The target is a CARD domain-containing protein from the conger eel, Conger conger, and the sequence used here may be just one domain of it.

Target sequence: MAQHFIDRHRTALIQRVCDVTAILDRLLECGVVTQSGYDEIQAGNTKQDKMRKLLSGPIHSGGEIAKDALLEILQAQEPFLVEDLKPHKG

The binder is a 118-residue nanobody, numbered sequentially along the chain and not by an antibody scheme.

Starting sequence: QVQLQESGGGLVQAGGSLRLSCAGSGRTDSILFRAWFRQAPGKEREFVSSIFFRSGAKVYRDSVKGRFTIARDNAANAVYLQMNSLKPEDTAVYYCAAFDAVTLPMYWGQGTQVTVSS

The two are predicted to dock like this:
């Protein structure tokens, strides 16, 4: 069973995502995150805490659809991070 | 640089159906997702549905799941919202939107009125 990119790279995403607010804004706009979920995540003290809440909360509960959405957003907002995490196969 | 035009709104009896269309023009090669929002008088604009360009992932507001279906036609640069089993609470102006990953703002259409009578 293939693991989703988001699950495979959970730790790297928590440690390395820069602009968590921009990602949350897109997730709210596309409907993956509710306003109450957005507010709860933004109350986190650090970027790492916000990413943990995002991944363990709405991304986990939204399943493959939410993970696909997050990956597309990351490819647009954090392209170097996403490229760096990809395996070296064509 | 992206222009959006909704169509297909109108008056319909409760239990009926409508299909909204959103034609897009201009620069569309960097669109991350297209979406439908709605706004009833005196209420805040609310999310209805979205569809992502690459994965085709479709997201729905809970209150419309099973009744509304979002679809896209990439050749026509169009997005559709099929609305079945309509209820009076679905009455609103429906807006289509596009998020351009390059410029990062939401583009909005002018809106189309949907009125569901009991």
């Amino acid at each position: 069973m293939a693991q989703h990119f988001i699950d495979r790279h959970r730790t790297a995403l928590i440690q390395r995502v820069c602009d968590v607010t921009a990602i949350l804004d897109r997730l709210l706009e596309c409907g993956v995150v509710t306003q109450s979920g957005y507010d709860e995540i933004q109350a986190g003290n650090t970027k790492q805490d916000k990413m943990r809440k995002l991944l363990s909360g709405p991304i986990h509960s939204g399943g493959e659809i939410a993970k696909d959405a997050l990956l597309e957003i990351l490819q647009a907002q954090e392209p170097f991070l996403v490229e760096d995490l990809k395996p070296h196969k064509g | 640089q992206v222009q959006l035009q909704e169509s297909g709104g109108g008056l319909v009896q409760a239990g009926g159906s409508l299909r909204l269309s959103c034609a897009g023009s201009g620069r569309t090669d960097s669109i991350l997702f297209r979406a439908w929002f709605r706004q009833a008088p005196g209420k805040e604009r609310e999310f209805v549905s979205s569809i992502f360009f690459r994965s085709g992932a479709k997201v729905y507001r809970d209150s419309v799941k099973g009744r509304f279906t979002i679809a896209r036609d990439n050749a026509a640069n169009a997005v559709y919202l099929q609305m079945n089993s309509l209820k009076p609470e679905d009455t609103a102006v429906y807006y289509c939107a596009a998020f351009d990953a390059v410029t990062l703002p939401m583009y909005w259409g002018q809106g189309t009125q949907v009125t569901v009578s009991s």

The site on the target comprises the helical residues R26, E29, C30, I65, D68, A69, E72, I73, A76 and Q77, together with G31 and V32 in a loop. It mixes nonpolar surface with several acidic side chains. All structures and binding effects here come from computation, not experiment. Each mutant changes the nanobody and is compared with the reference, the best design so far.

The first mutation, K58→I, replaces a CDR2 lysine that only grazes target I65. Predicted binding is about the same. Isoleucine also just brushes I65, so the position probably lies too far out for a greasier side chain to matter. K58 stays.

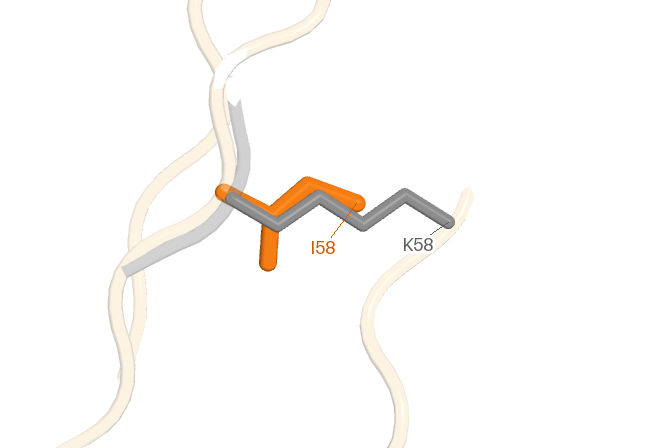
K58→I, with no target residue near enough to draw; in the close-ups, the old side chain is gray, the new one orange and target residues blue. These views use one predicted model apiece and draw its polar contacts as dashes; the text follows the consensus of the predictions, so the two can differ.

R34→M changes a CDR1 arginine that has no steady contact with the target. This is predicted to improve binding, and the mutant becomes the reference. Methionine makes no lasting contact either, so the contacts do not explain the gain. An indirect effect on neighbouring binder residues L32 and F33 is one possibility.

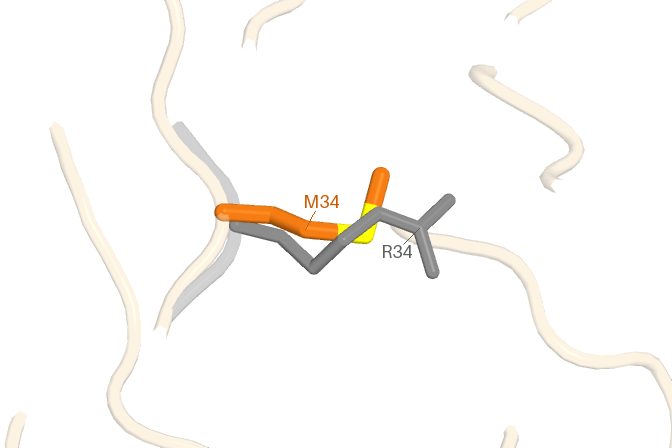
R34→M, with no target residue within drawing range.

V59→I adds a carbon to a CDR2 valine that rests against target G31. No real change in binding is expected. Isoleucine keeps G31 and also reaches target V32 and I65, but the wider contact apparently adds little. The reference keeps valine.

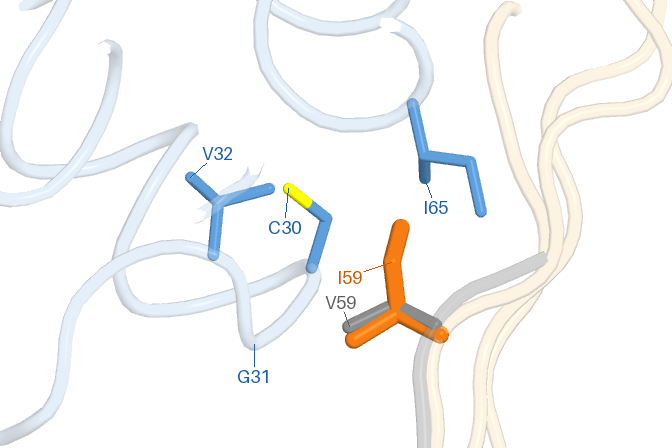
V59→I beside target C30, G31, V32 and I65.

F52→V shrinks a CDR2 phenylalanine whose ring lies against target C30, A69, E72 and I73. The mutation is expected to hurt badly and is dropped. Valine still meets A69 and E72 but loses C30 and I73, and the side-chain hydrogen bond from binder S55 to E72 disappears too. The ring probably both fills this nonpolar patch and positions the rest of its loop.

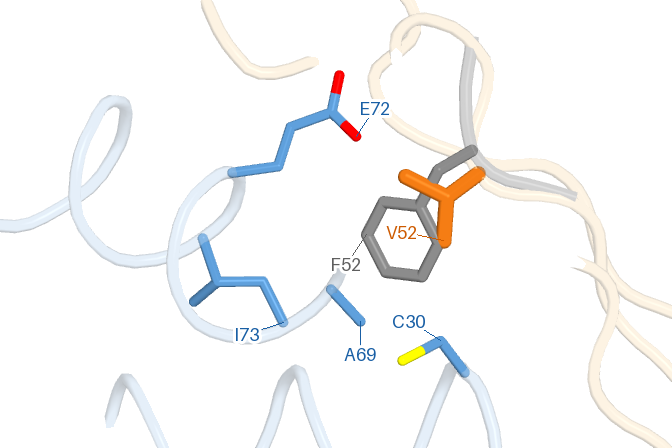
F52→V with target C30, A69, E72 and I73.

S50→T alters a CDR2 serine that sits against target C30 and hydrogen-bonds to its backbone. The prediction is impaired binding, so serine stays. Threonine preserves both interactions, leaving no lost contact to explain the result. Its extra methyl group may crowd a tight space.

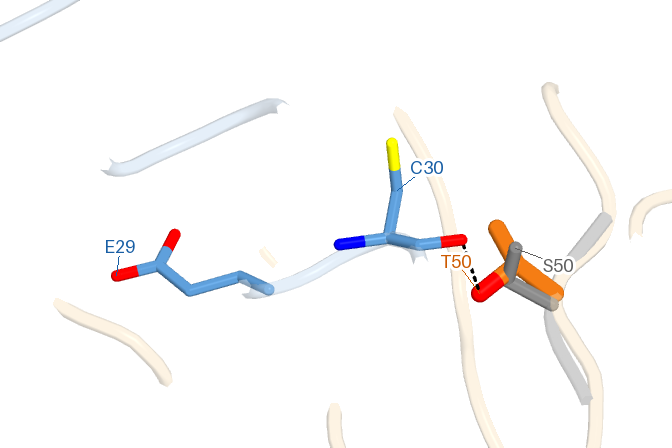
S50→T next to target E29 and C30.

V59→K puts a long, positively charged side chain in place of the valine touching target G31. Binding is predicted to be severely impaired, and the mutant is set aside. It has no reliable modelled placement on the target. A likely reason is the cost of burying a charge beside the nonpolar V32 and I65 of the target.

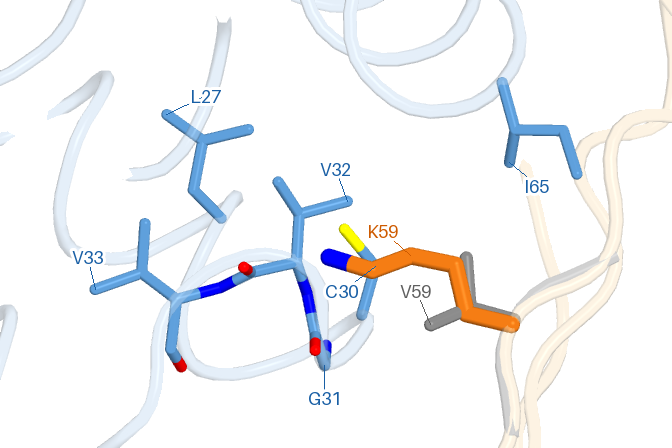
V59→K laid onto the reference pose, with target L27, C30, G31, V32, V33 and I65.

F52→Y adds a hydroxyl to the ring that contacts target C30, A69, E72 and I73. This is expected to hurt greatly, and F52 is retained. The binding pose becomes uncertain. The tip of the ring may have neither room nor a hydrogen-bond partner for the hydroxyl, so being aromatic seems not to be enough.

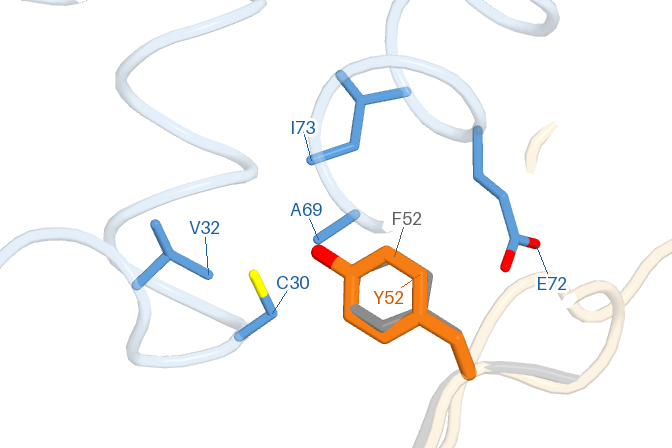
F52→Y superimposed on the reference pose, among target C30, V32, A69, E72 and I73.

S50→D swaps the serine bonded to the backbone of target C30 for a carboxylate. It is predicted to impair binding sharply and is not kept. No dependable pose emerges. Charged aspartate cannot donate a hydrogen bond as serine can, and it would bring extra bulk and a negative charge close to target E29.

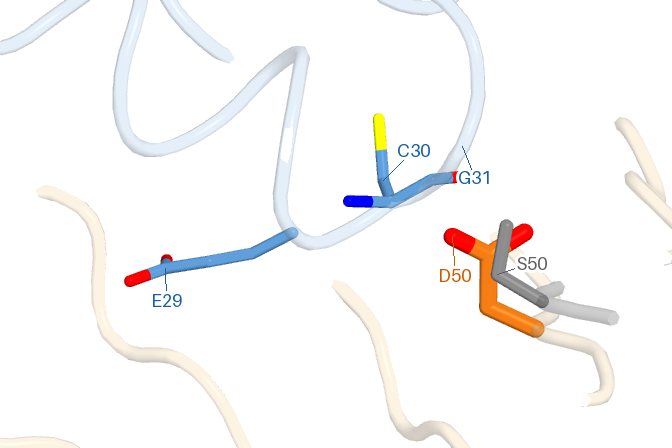
S50→D near target E29, C30 and G31.

R54→G removes a CDR2 side chain. The arginine leans on target E72 and also hydrogen-bonds to it through its own backbone. The change is expected to help, and this mutant, which also carries M34, is the new reference. Glycine gives up the side-chain contact but keeps the backbone bond. Arginine had no modelled salt bridge to lose, and glycine's flexibility may let the turn settle more easily against E72.

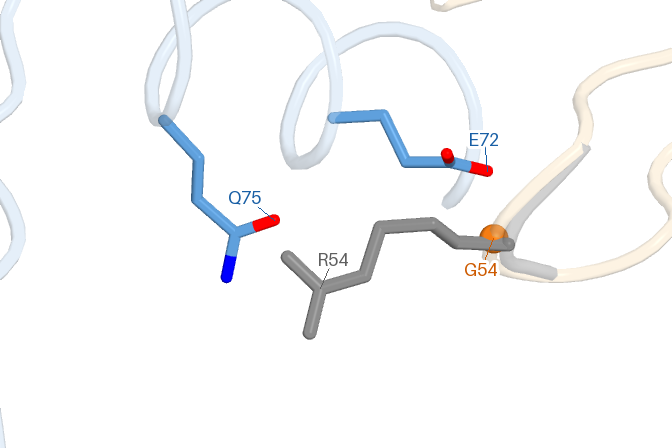
R54→G with target E72 and Q75.

S50→Q places a longer, neutral amide where serine bonds to target C30. Predicted binding is much impaired, so the reference stands. The mutant cannot be placed on the target with confidence. Glutamine can donate hydrogen bonds, but its amide probably extends too far to use this one.

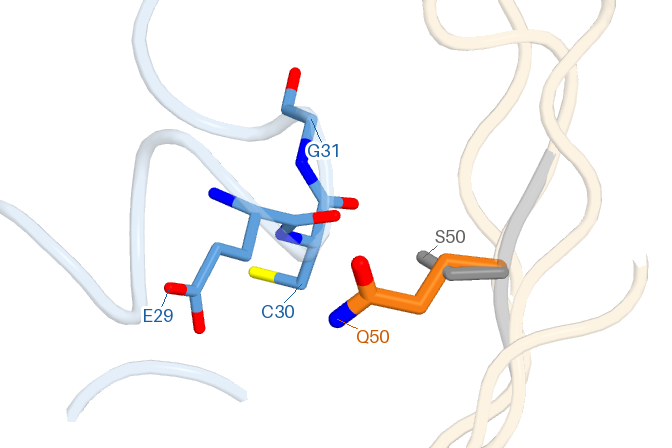
S50→Q laid onto the reference pose, with target E29, C30 and G31.

S50→D is tried again, now alongside G54, replacing the same serine against target C30. Once more it is expected to hurt badly and is discarded. The pose is again unresolved, which suggests that the glycine nearby does nothing to accommodate aspartate.

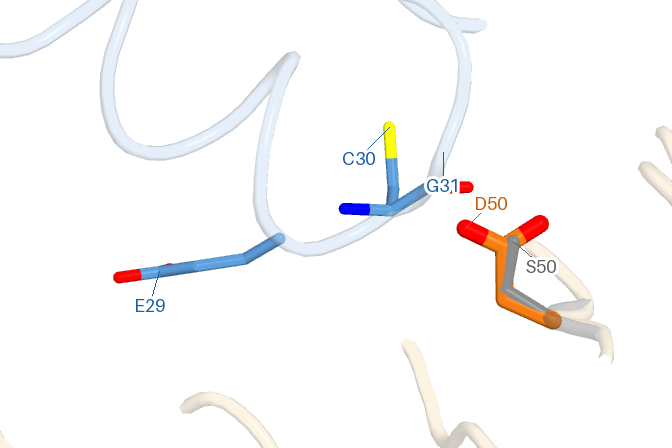
S50→D overlaid on the reference pose, beside target E29, C30 and G31.

S50→K brings the opposite charge to the serine's spot against target C30. A large impairment of binding is predicted, and serine remains. There is no trustworthy pose, even though target E29 is near enough to seem a partner for lysine. With acidic, basic and neutral replacements all faring poorly, size is the likelier common cause.

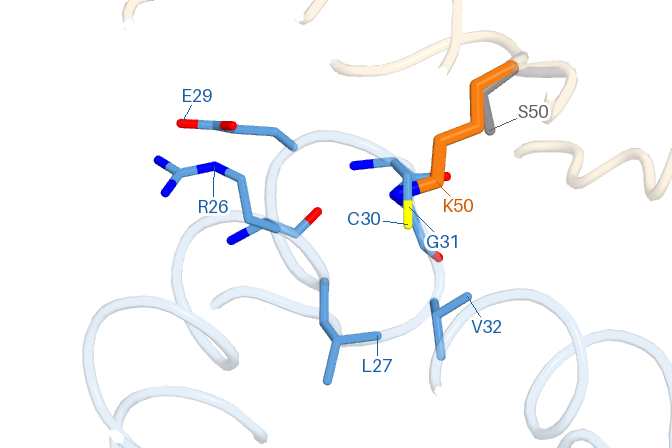
S50→K placed on the reference pose, with target R26, L27, E29, C30, G31 and V32.

F52→K trades the ring lying on target C30, A69, E72 and I73 for a flexible, charged chain. The swap is expected to hurt severely and is not carried forward. Its binding geometry is uncertain. Any attraction to target D68 or E72 apparently cannot make up for the loss of a flat, nonpolar surface.

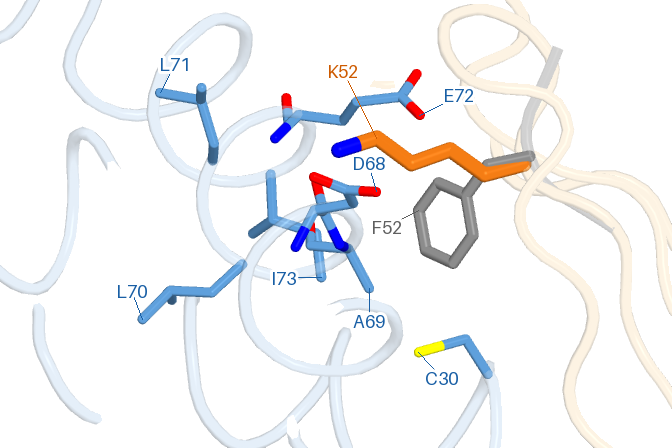
F52→K laid onto the reference pose, amid target C30, D68, A69, L70, L71, E72 and I73.

F99→L changes a CDR3 phenylalanine that rests on target R26. Binding is predicted to stay about level, and F99 is kept. Leucine maintains the R26 contact, while binder V59 picks up target V32. Nonpolar bulk seems sufficient here, with no special need for a ring against the arginine.

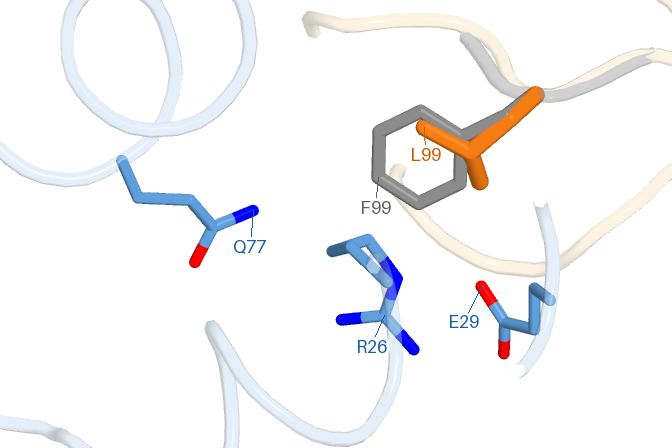
F99→L with target R26, E29 and Q77.

F33→L makes the same substitution in CDR1, where the ring covers target E29 and C30. Here it is predicted to impair binding strongly, so F33 stays. Leucine holds on to C30 but loses E29, which binder F99 now touches instead. That rearrangement appears to be a poor substitute for a broad ring spanning both residues.

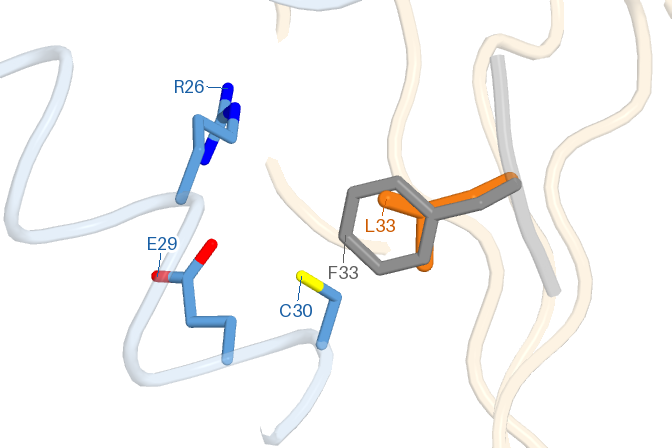
F33→L beside target R26, E29 and C30.

S50→M offers a flexible, nonpolar side chain in place of the serine bonded to target C30. This is expected to hurt a great deal, and the reference is unchanged. No reliable pose is found. Methionine might seem a good match for cysteine, but it lacks the hydroxyl and is probably too large for the space.

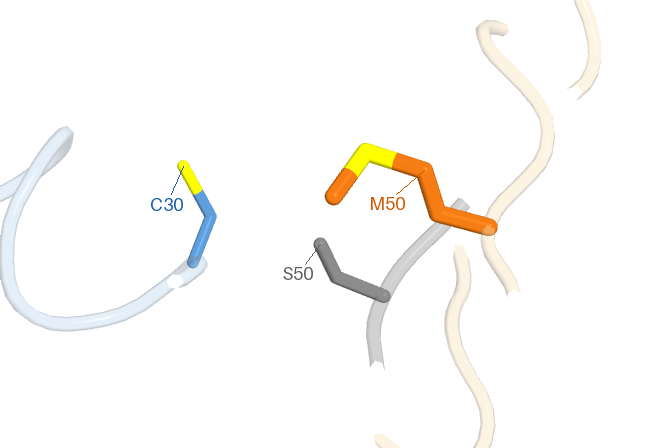
S50→M next to target C30.

V59→W greatly enlarges the valine that touches target G31. Tryptophan is predicted to impair binding and is not adopted. It does hydrogen-bond to the G31 backbone, and it contacts target G31, V32, G62, I65 and A66. Those gains do not explain the outcome, although fitting so large a ring may strain the surrounding interface.

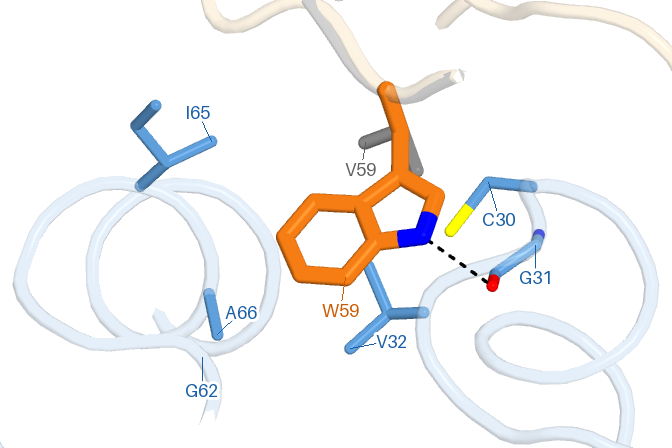
V59→W with target C30, G31, V32, G62, I65 and A66.

P105→E replaces a CDR3 proline that makes no sustained contact with the target. The mutation is expected to help, and the mutant becomes the reference. Glutamate forms no steady contact itself, but binder L104 now rests against target A76. Removing proline's backbone constraint may let the loop bring that leucine into place.

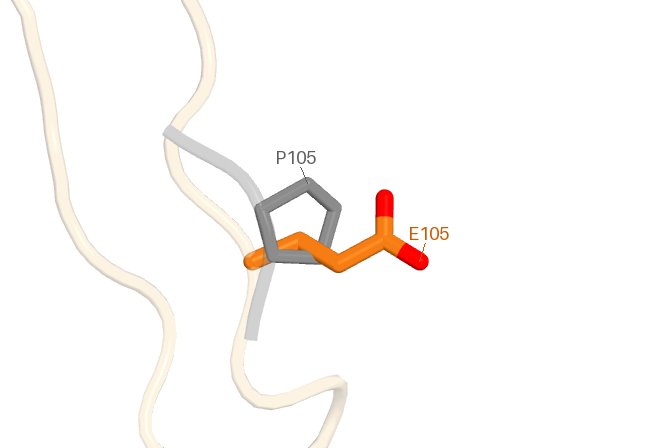
P105→E, with no target residue close enough to show.

This mutant is the best design overall. It carries R34→M, R54→G and P105→E, has a confidently modelled interface, and is predicted to bind far better than the starting nanobody.

Final sequence: QVQLQESGGGLVQAGGSLRLSCAGSGRTDSILFMAWFRQAPGKEREFVSSIFFGSGAKVYRDSVKGRFTIARDNAANAVYLQMNSLKPEDTAVYYCAAFDAVTLEMYWGQGTQVTVSS

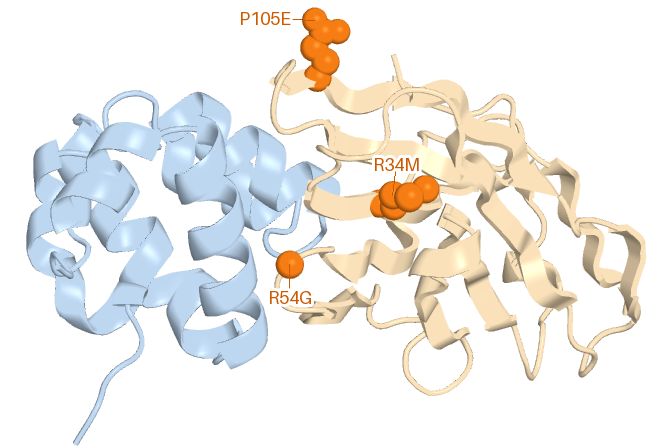
The final complex, with the target pale blue, the binder pale orange and side chains that differ from the start as orange spheres.

For this target, the predictions favor a close fit around its C30. On the binder, that means phenylalanine at 33 to cover target E29 and C30, phenylalanine at 52 to bridge from C30 to A69, E72 and I73, and serine at 50 to bond with the C30 backbone. They also favor glycine over arginine at 54, in a turn where G54 and S55 hydrogen-bond to target E72. Position 59 suits valine or isoleucine by target G31, and position 99 accepts phenylalanine or leucine against target R26. Binder L32, F37, F47, L104 and M106 complete the modelled interface but were not varied.

The changes predicted to weaken binding are any of the larger residues tried at 50, a smaller, hydroxylated or charged side chain at 52, leucine at 33, and lysine or tryptophan at 59. The site's acidic residues do not make added lysines useful at these positions, and extra contacts alone do not ensure better predicted binding. The computed gains come from leaving the central side chains intact and adjusting the loops around them, with methionine at 34, glycine at 54 and glutamate at 105.